One lysine stands out at this site, a positive charge beside a largely nonpolar helical surface on major ampullate spidroin 1A variant 4, a Trichonephila spider silk protein.

Target sequence: MTWTARLLALTFLVVLYTPGMFSKSPNASLSSPELLNSFIVSFMNHAEETGYFSQTQLDDINIIGDAIKISADKMVRSGKSSVKNLQVLSMGFASSVAEIAVAEGGHNIDKITTAISDSLRSAFLETTGAVNPQFVNEISNLMNLPKMLEECKA

Starting 63-residue minibinder: MFKAIKRIIAYLSDLIISLIIDITSSDEDDDDKKETKEIIEVLLDFREELKKKIKEKEEKEKK

Backbone model:
Amino acid sequence: MTWTARLLALTFLVVLYTPGMFSKSPNASLSSPELLNSFIVSFMNHAEETGYFSQTQLDDINIIGDAIKISADKMVRSGKSSVKNLQVLSMGFASSVAEIAVAEGGHNIDKITTAISDSLRSAFLETTGAVNPQFVNEISNLMNLPKMLEECKA
Amino acid sequence: MFKAIKRIIAYLSDLIISLIIDITSSDEDDDDKKETKEIIEVLLDFREELKKKIKEKEEKEKK
């Protein structure tokens, strides 16, 4: 698991430093604390509607969203609410949700990972007017990476 | 209780350590290091807020 965590961290770094993902398209960017909060609320509503998340999972995701909101508010108060820093928080939210999905490891893992991707697409569409396919694809890759590594070892 | 959140705190800790190793072992210019330091600060704050949330909920459950 330590090697898997390092691979996930390296994948996160590659995503954060990939040209064009965060600096290129304001249409799909969560460029303000208000948009980030609206995105999280929209994601939570869509995730709940899928019916594939347990109440424990939904409660955990809500804890993550509340922490992100508080961190974003602190950034505003300290003058550090740059688009880059808000994008880091948005990836922190989505990657934390991906960890919740992977931690289950049960029969519904494929349905839960699809529900997360669909809820992210819907949340981007509702809050920014556009789907951010690069963001959604990278989160999907994070959810699938431990599964692919286990299959290679088998 | 809060098993998944504790895993996320550990995940964030591993990510933060990886970022610190990257800037410490690299000859990158000061602008790239500044960017990575800001990412580290954001992730540290997020991790600390998660810790606060579960601490508050654990104290509430003792009542």

That lysine is the target's K74, which starts out paired with D45 and E49 on the binder's second helix. All structures and binding effects here are model predictions, so experiments might disagree. Each mutant is built on and compared with the template, meaning the best design so far. Residues belong to the binder unless assigned to the target.

## Mutant 1

Introducing F2Y, I5V, E49Q and K53L is predicted to raise binding. Y2 and V5 keep their predecessors' contacts. On the second helix, L53 retains target I63 and D66 and adds target A67 and I70, plausibly because leucine suits that mostly nonpolar patch. Q49 gives up its salt bridge to target K74, but D45 now packs against that lysine, and K52 no longer holds a like charge near it. No mutation can take sole credit, and all four enter the template.

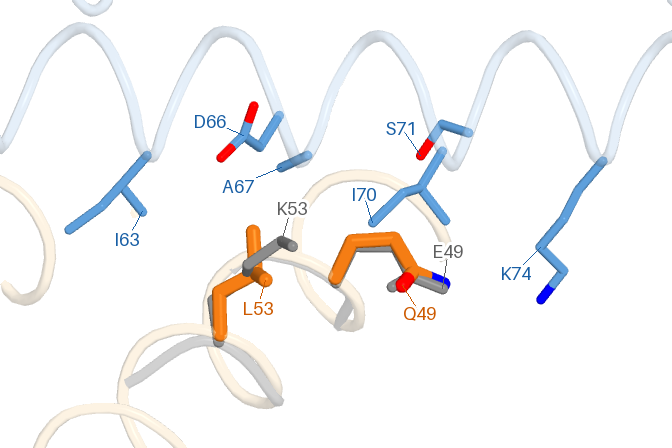
K53L and E49Q near target I63, D66, A67, I70 and K74, with old side chains gray, new ones orange and target residues blue. These views use one predicted model apiece and draw its polar contacts as dashes; a bond that most other predictions lack is treated as absent in the text.

## Mutant 2

The R7H, E35W, E41W variant looks neither better nor worse than the template in the predictions. H7 trades a salt bridge to target E99 for a hydrogen bond. The second-helix tryptophans replace salt bridges to target K84 and K80 with packing, W35 also reaching target Y17 and V88. The exchanges may roughly cancel, and the template stays.

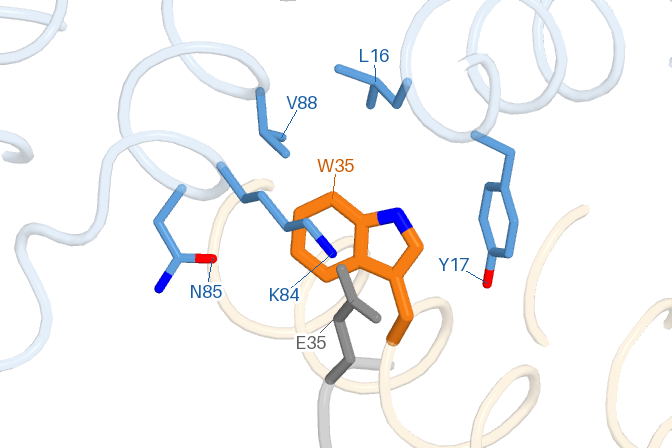
E35W near target Y17, K84 and V88.

## Mutant 3

With A10G, Y11K and V42I, affinity is estimated to be close to the template's. Position 10 has no stable contact either way, and K11 swaps a hydrogen bond to target E99 for a salt bridge. I42, beta-branched like valine, keeps target M75, N85, V88 and L89. Nothing is carried forward.

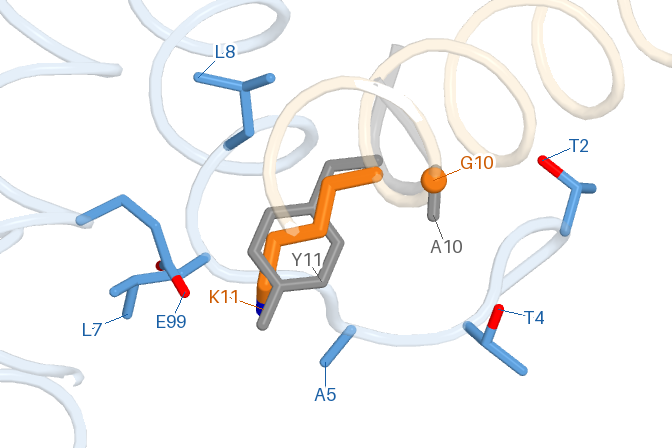
Y11K and A10G near target A5, L8 and E99.

## Mutant 4

Applying D14Y, L15F, E38P and L53K yields a looser predicted binder. Y14 and F15 find new contacts near the target's N-terminus, while P38 barely reaches the target and may strain the second helix. K53 forms a salt bridge with target D66 but abandons target I63, A67 and I70, possibly a poor trade.

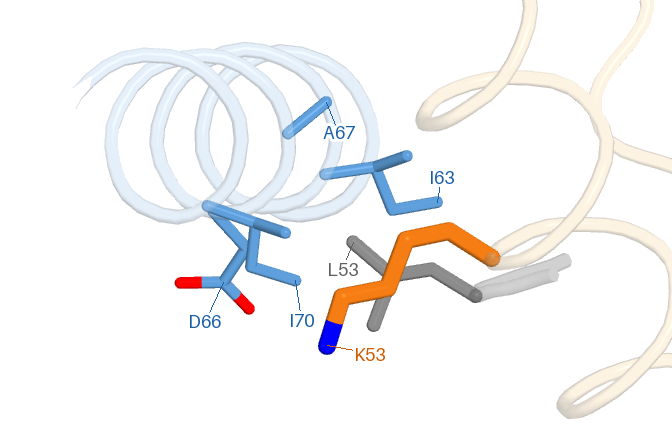
L53K near target I63, D66, A67 and I70.

## Mutant 5

For binding, the combination of I8V, L15F, I39Q and L53Q is predicted to be harmful. F15 keeps the leucine's partners, but the smaller V8 loses target I100, Q39 loses target L16, and Q53 only grazes its patch. Thinner nonpolar packing across both helices is a likely cause.

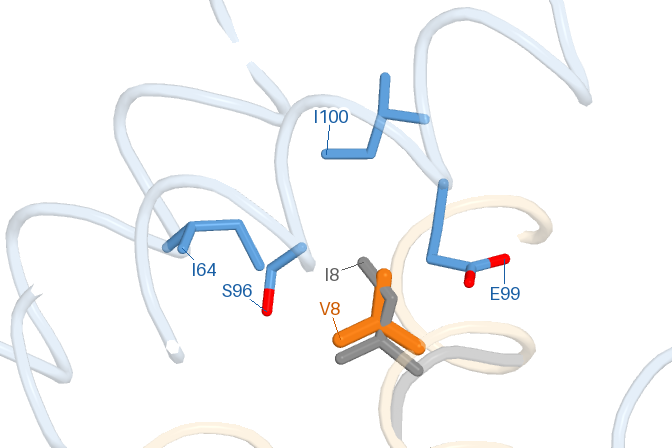
I8V near target I64, S96, E99 and I100.

## Mutant 6

With A4F, I39M and V42L installed, the binder is expected to prove inferior. F4 gains packing on target Q57, D60, I100 and E104, and M39 adds target F12. However, L42 loses target L89 and V5 loses target I64. The added bulk may disturb the fit of both helices.

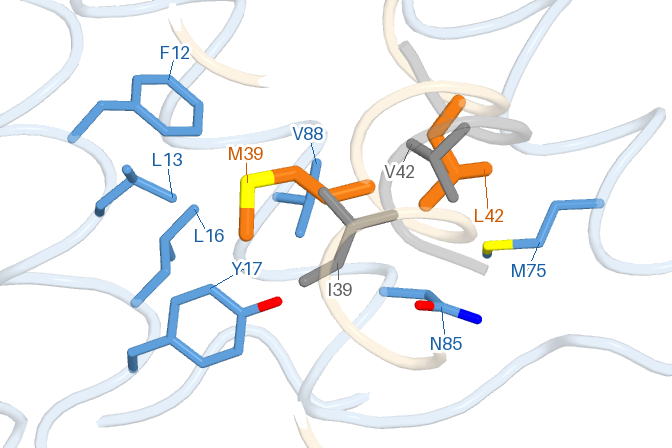
V42L and I39M near target F12, L16, M75 and V88.

## Mutant 7

Introducing R7K, L19W, E38K and L50M lowers predicted binding. W19 adds target F12, and position 38 remains marginal. K7 fails to keep the salt bridge to target E99, while the flexible M50 holds target I64 and A67 but loses target I63. Either loss could contribute.

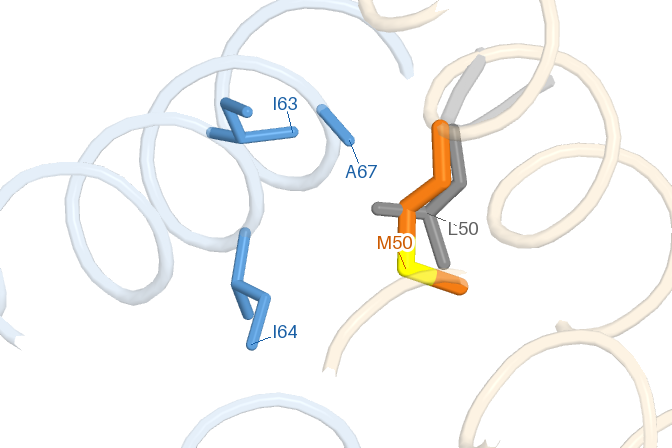
L50M near target I63, I64 and A67.

## Mutant 8

The Y2L, A4E, D14L, Q49I variant looks like a far worse binder in the predictions. L2 only brushes target I63, where tyrosine packed. E4 reaches target A103, and L14 contributes little. I49 adds contact with target S71 while D45 loses its hydrogen bond there, so the branched side chain may crowd a polar interaction. The R7 salt bridge and V5's contact with target I64 also disappear.

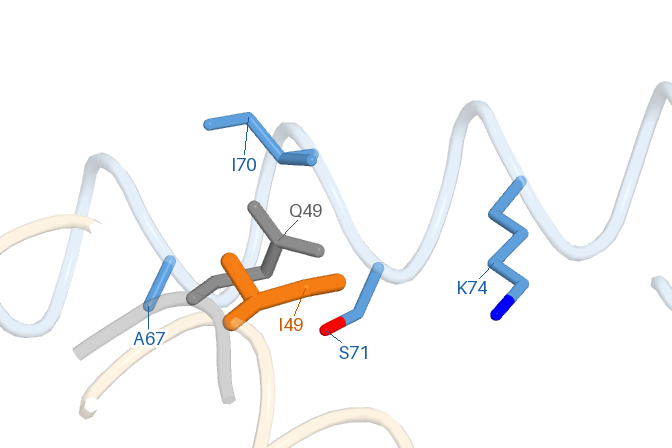
Q49I near target A67, I70, S71 and K74.

## Mutant 9

With A4V, R7V, V42L and F46L, affinity is estimated to be lower than the template's. V4 gains packing around target I100, but V7 cannot form a salt bridge and L42 loses target M75. At the center of the interface, F46 spans target I64, A67, I68 and G92, whereas L46 misses the first and last. Glycine leaves room that an aromatic ring probably fills better.

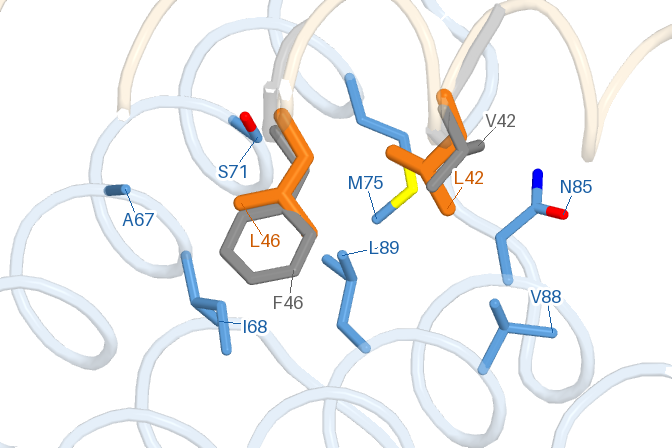
F46L and V42L near target A67, I68, M75, V88 and L89.

## Mutant 10

Applying L15Y, L19D, I39D and V42A yields a much looser predicted binder. Y15 shifts to target L13 and L16, and D19 loses target L13. D39 gains a salt bridge to target K84 but puts a charge against target V88, while A42 retains only target L89. Stripping this much hydrophobic surface probably outweighs the new ion pair.

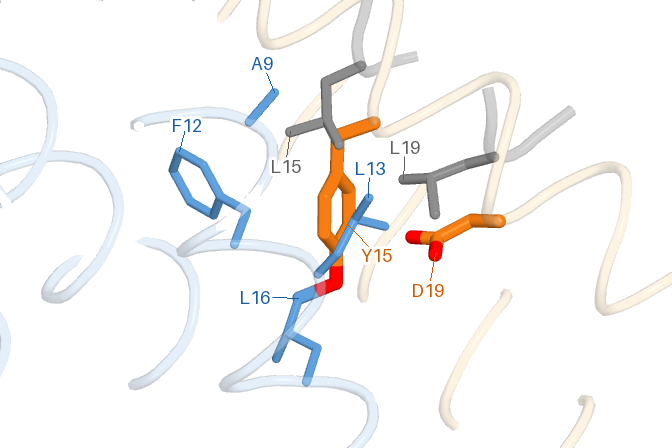
L15Y and L19D near target A9, F12, L13 and L16.

## Mutant 11

For binding, V42I, D45E and L50H together are predicted to be very harmful, though no reliable complex emerges to show the new contacts. V42I was tolerated in mutant 3, so suspicion falls on the others. E45 lengthens the side chain that fits target S71 and K74, and H50 brings a polar ring to target I63, I64 and A67.

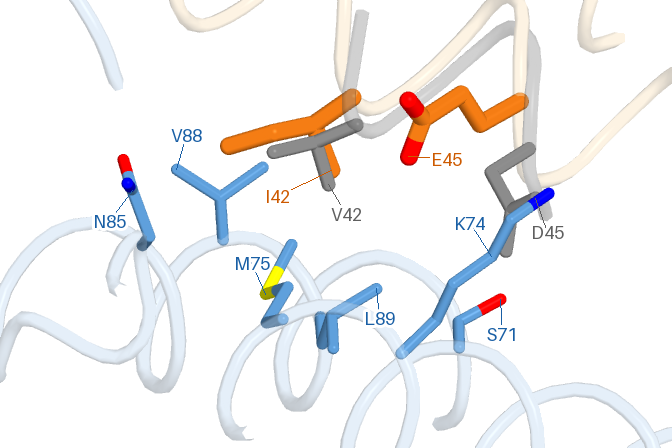
V42I and D45E near target S71, K74, M75 and V88.

## Mutant 12

With M1S, E28L and T36I installed, the binder is expected to prove superior. Loop positions 1 and 28 have no lasting target contact before or after, and I36 loses threonine's faint touch on target Y17. Elsewhere, V5 loses target I64, Y11 loses target L8, and R7 loses its salt bridge to target E99. The contacts do not explain the gain. All three mutations join the template.

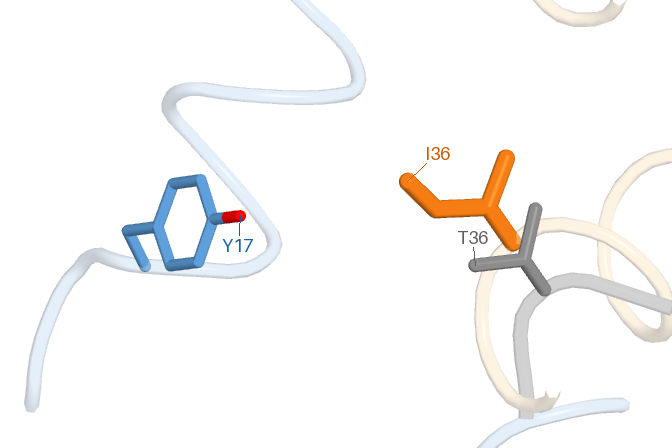
T36I near target Y17.

## Mutant 13

Introducing S18M, Q49F and K57V is predicted to lower binding sharply. The binder cannot be placed with confidence, so explanations are tentative. M18 lacks serine's hydroxyl for hydrogen bonding to target R6, F49 may be too bulky beside target A67 and I70, and V57 may fall short of target I63.

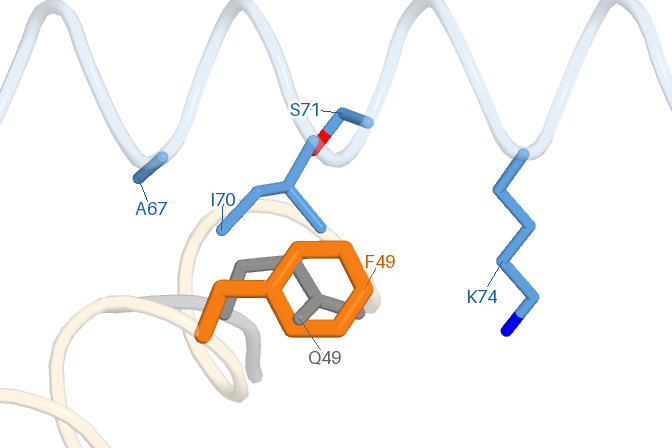
Q49F near target A67, I70, S71 and K74.

## Mutant 14

The Y2W, A4V, L15A, E38Y variant looks like a worse binder when modelled. W2 keeps target I63, V4 gains packing on target D60, I100 and E104, and A15 and Y38 make only glancing contact. R7 even recovers its salt bridge, so the contacts offer no clear reason for the decline.

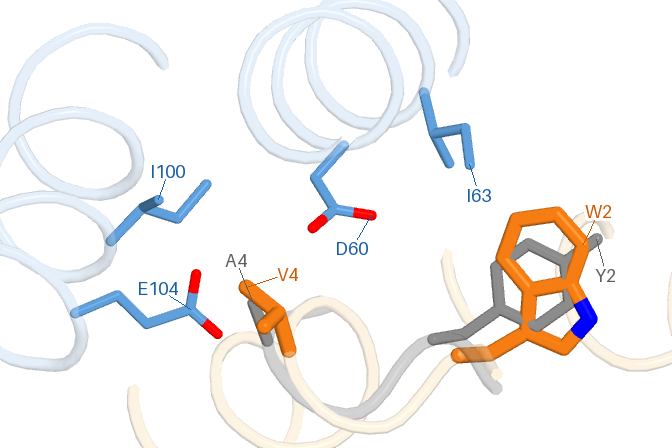
A4V and Y2W near target D60, I63, I100 and E104.

## Mutant 15

With E38Y, I39L, L50G and L53Y, affinity is estimated to be far below the template's, and the binding geometry is uncertain. Position 38 was marginal, and I39 rested on target V88. G50 removes the side chain covering target I63, I64 and A67 and may loosen the helix, while Y53 may fit the neighboring patch poorly.

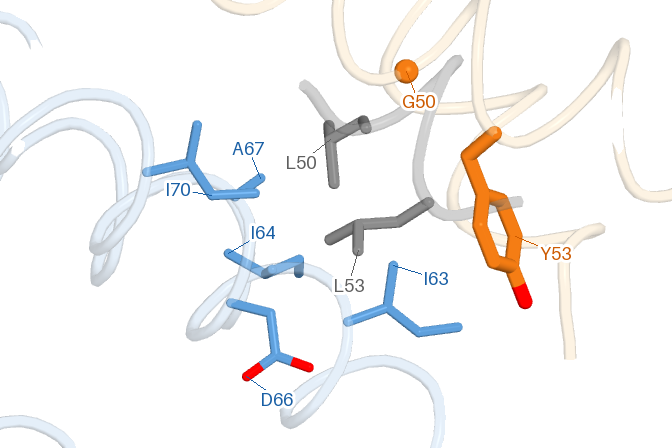
L53Y and L50G near target I63, I64, D66, A67 and I70.

## Mutant 16

Applying Y11G, D14S and V42I yields a predicted binder equivalent to the template. Neither Y11 nor D14 holds the target steadily in this template, and their replacements add little. I42 again keeps all of valine's partners, while L43 again loses target V88. The template is unchanged.

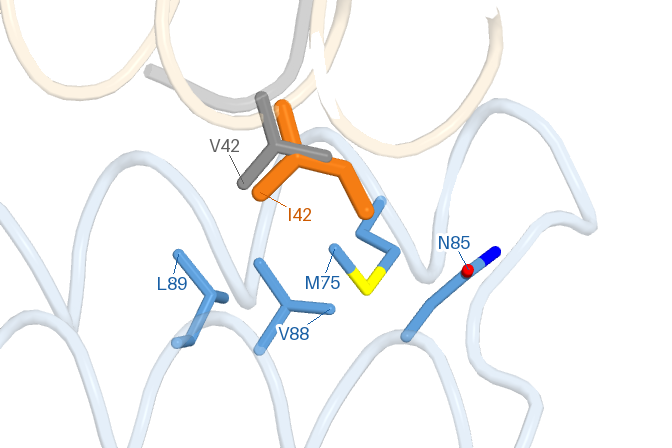
V42I near target M75, N85, V88 and L89.

## What the target wants

The best design is mutant 12, which carries M1S, F2Y, I5V, E28L, T36I, E49Q and K53L. It has a confidently modelled interface and is predicted to bind far better than the start.

Final sequence: SYKAVKRIIAYLSDLIISLIIDITSSDLDDDDKKEIKEIIEVLLDFREQLKKLIKEKEEKEKK

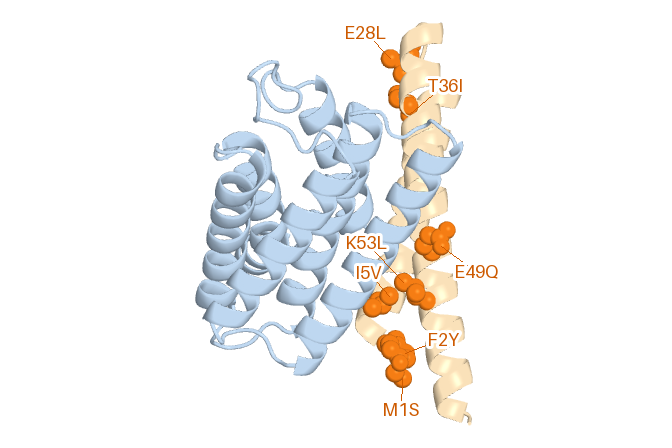
The whole final complex, with the target pale blue, the binder pale orange and side chains that differ from the start as orange spheres.

Since mutations came in groups, these preferences are inferences. The predictions favor a hydrophobic stripe on the second helix: isoleucine at 39 against target V88, valine or isoleucine at 42 against target M75, V88 and L89, phenylalanine at 46 over target G92, and leucines at 50 and 53 along the target's I63 to I70 stretch. Beside it, they favor a short acid at 45 for target S71 and K74, and glutamine at 49. The first helix supports this with Y2 and V5 on target I63, I8 on target I64, and S18 bonded to target R6, while position 11 is permissive.

The predictions argue against shrinking the stripe or making it polar, even to gain a salt bridge. Leucine at 42, large hydrophobic residues at 49 and anything bigger than alanine at 4 are also best avoided, as each appears only in mutants predicted to bind less well.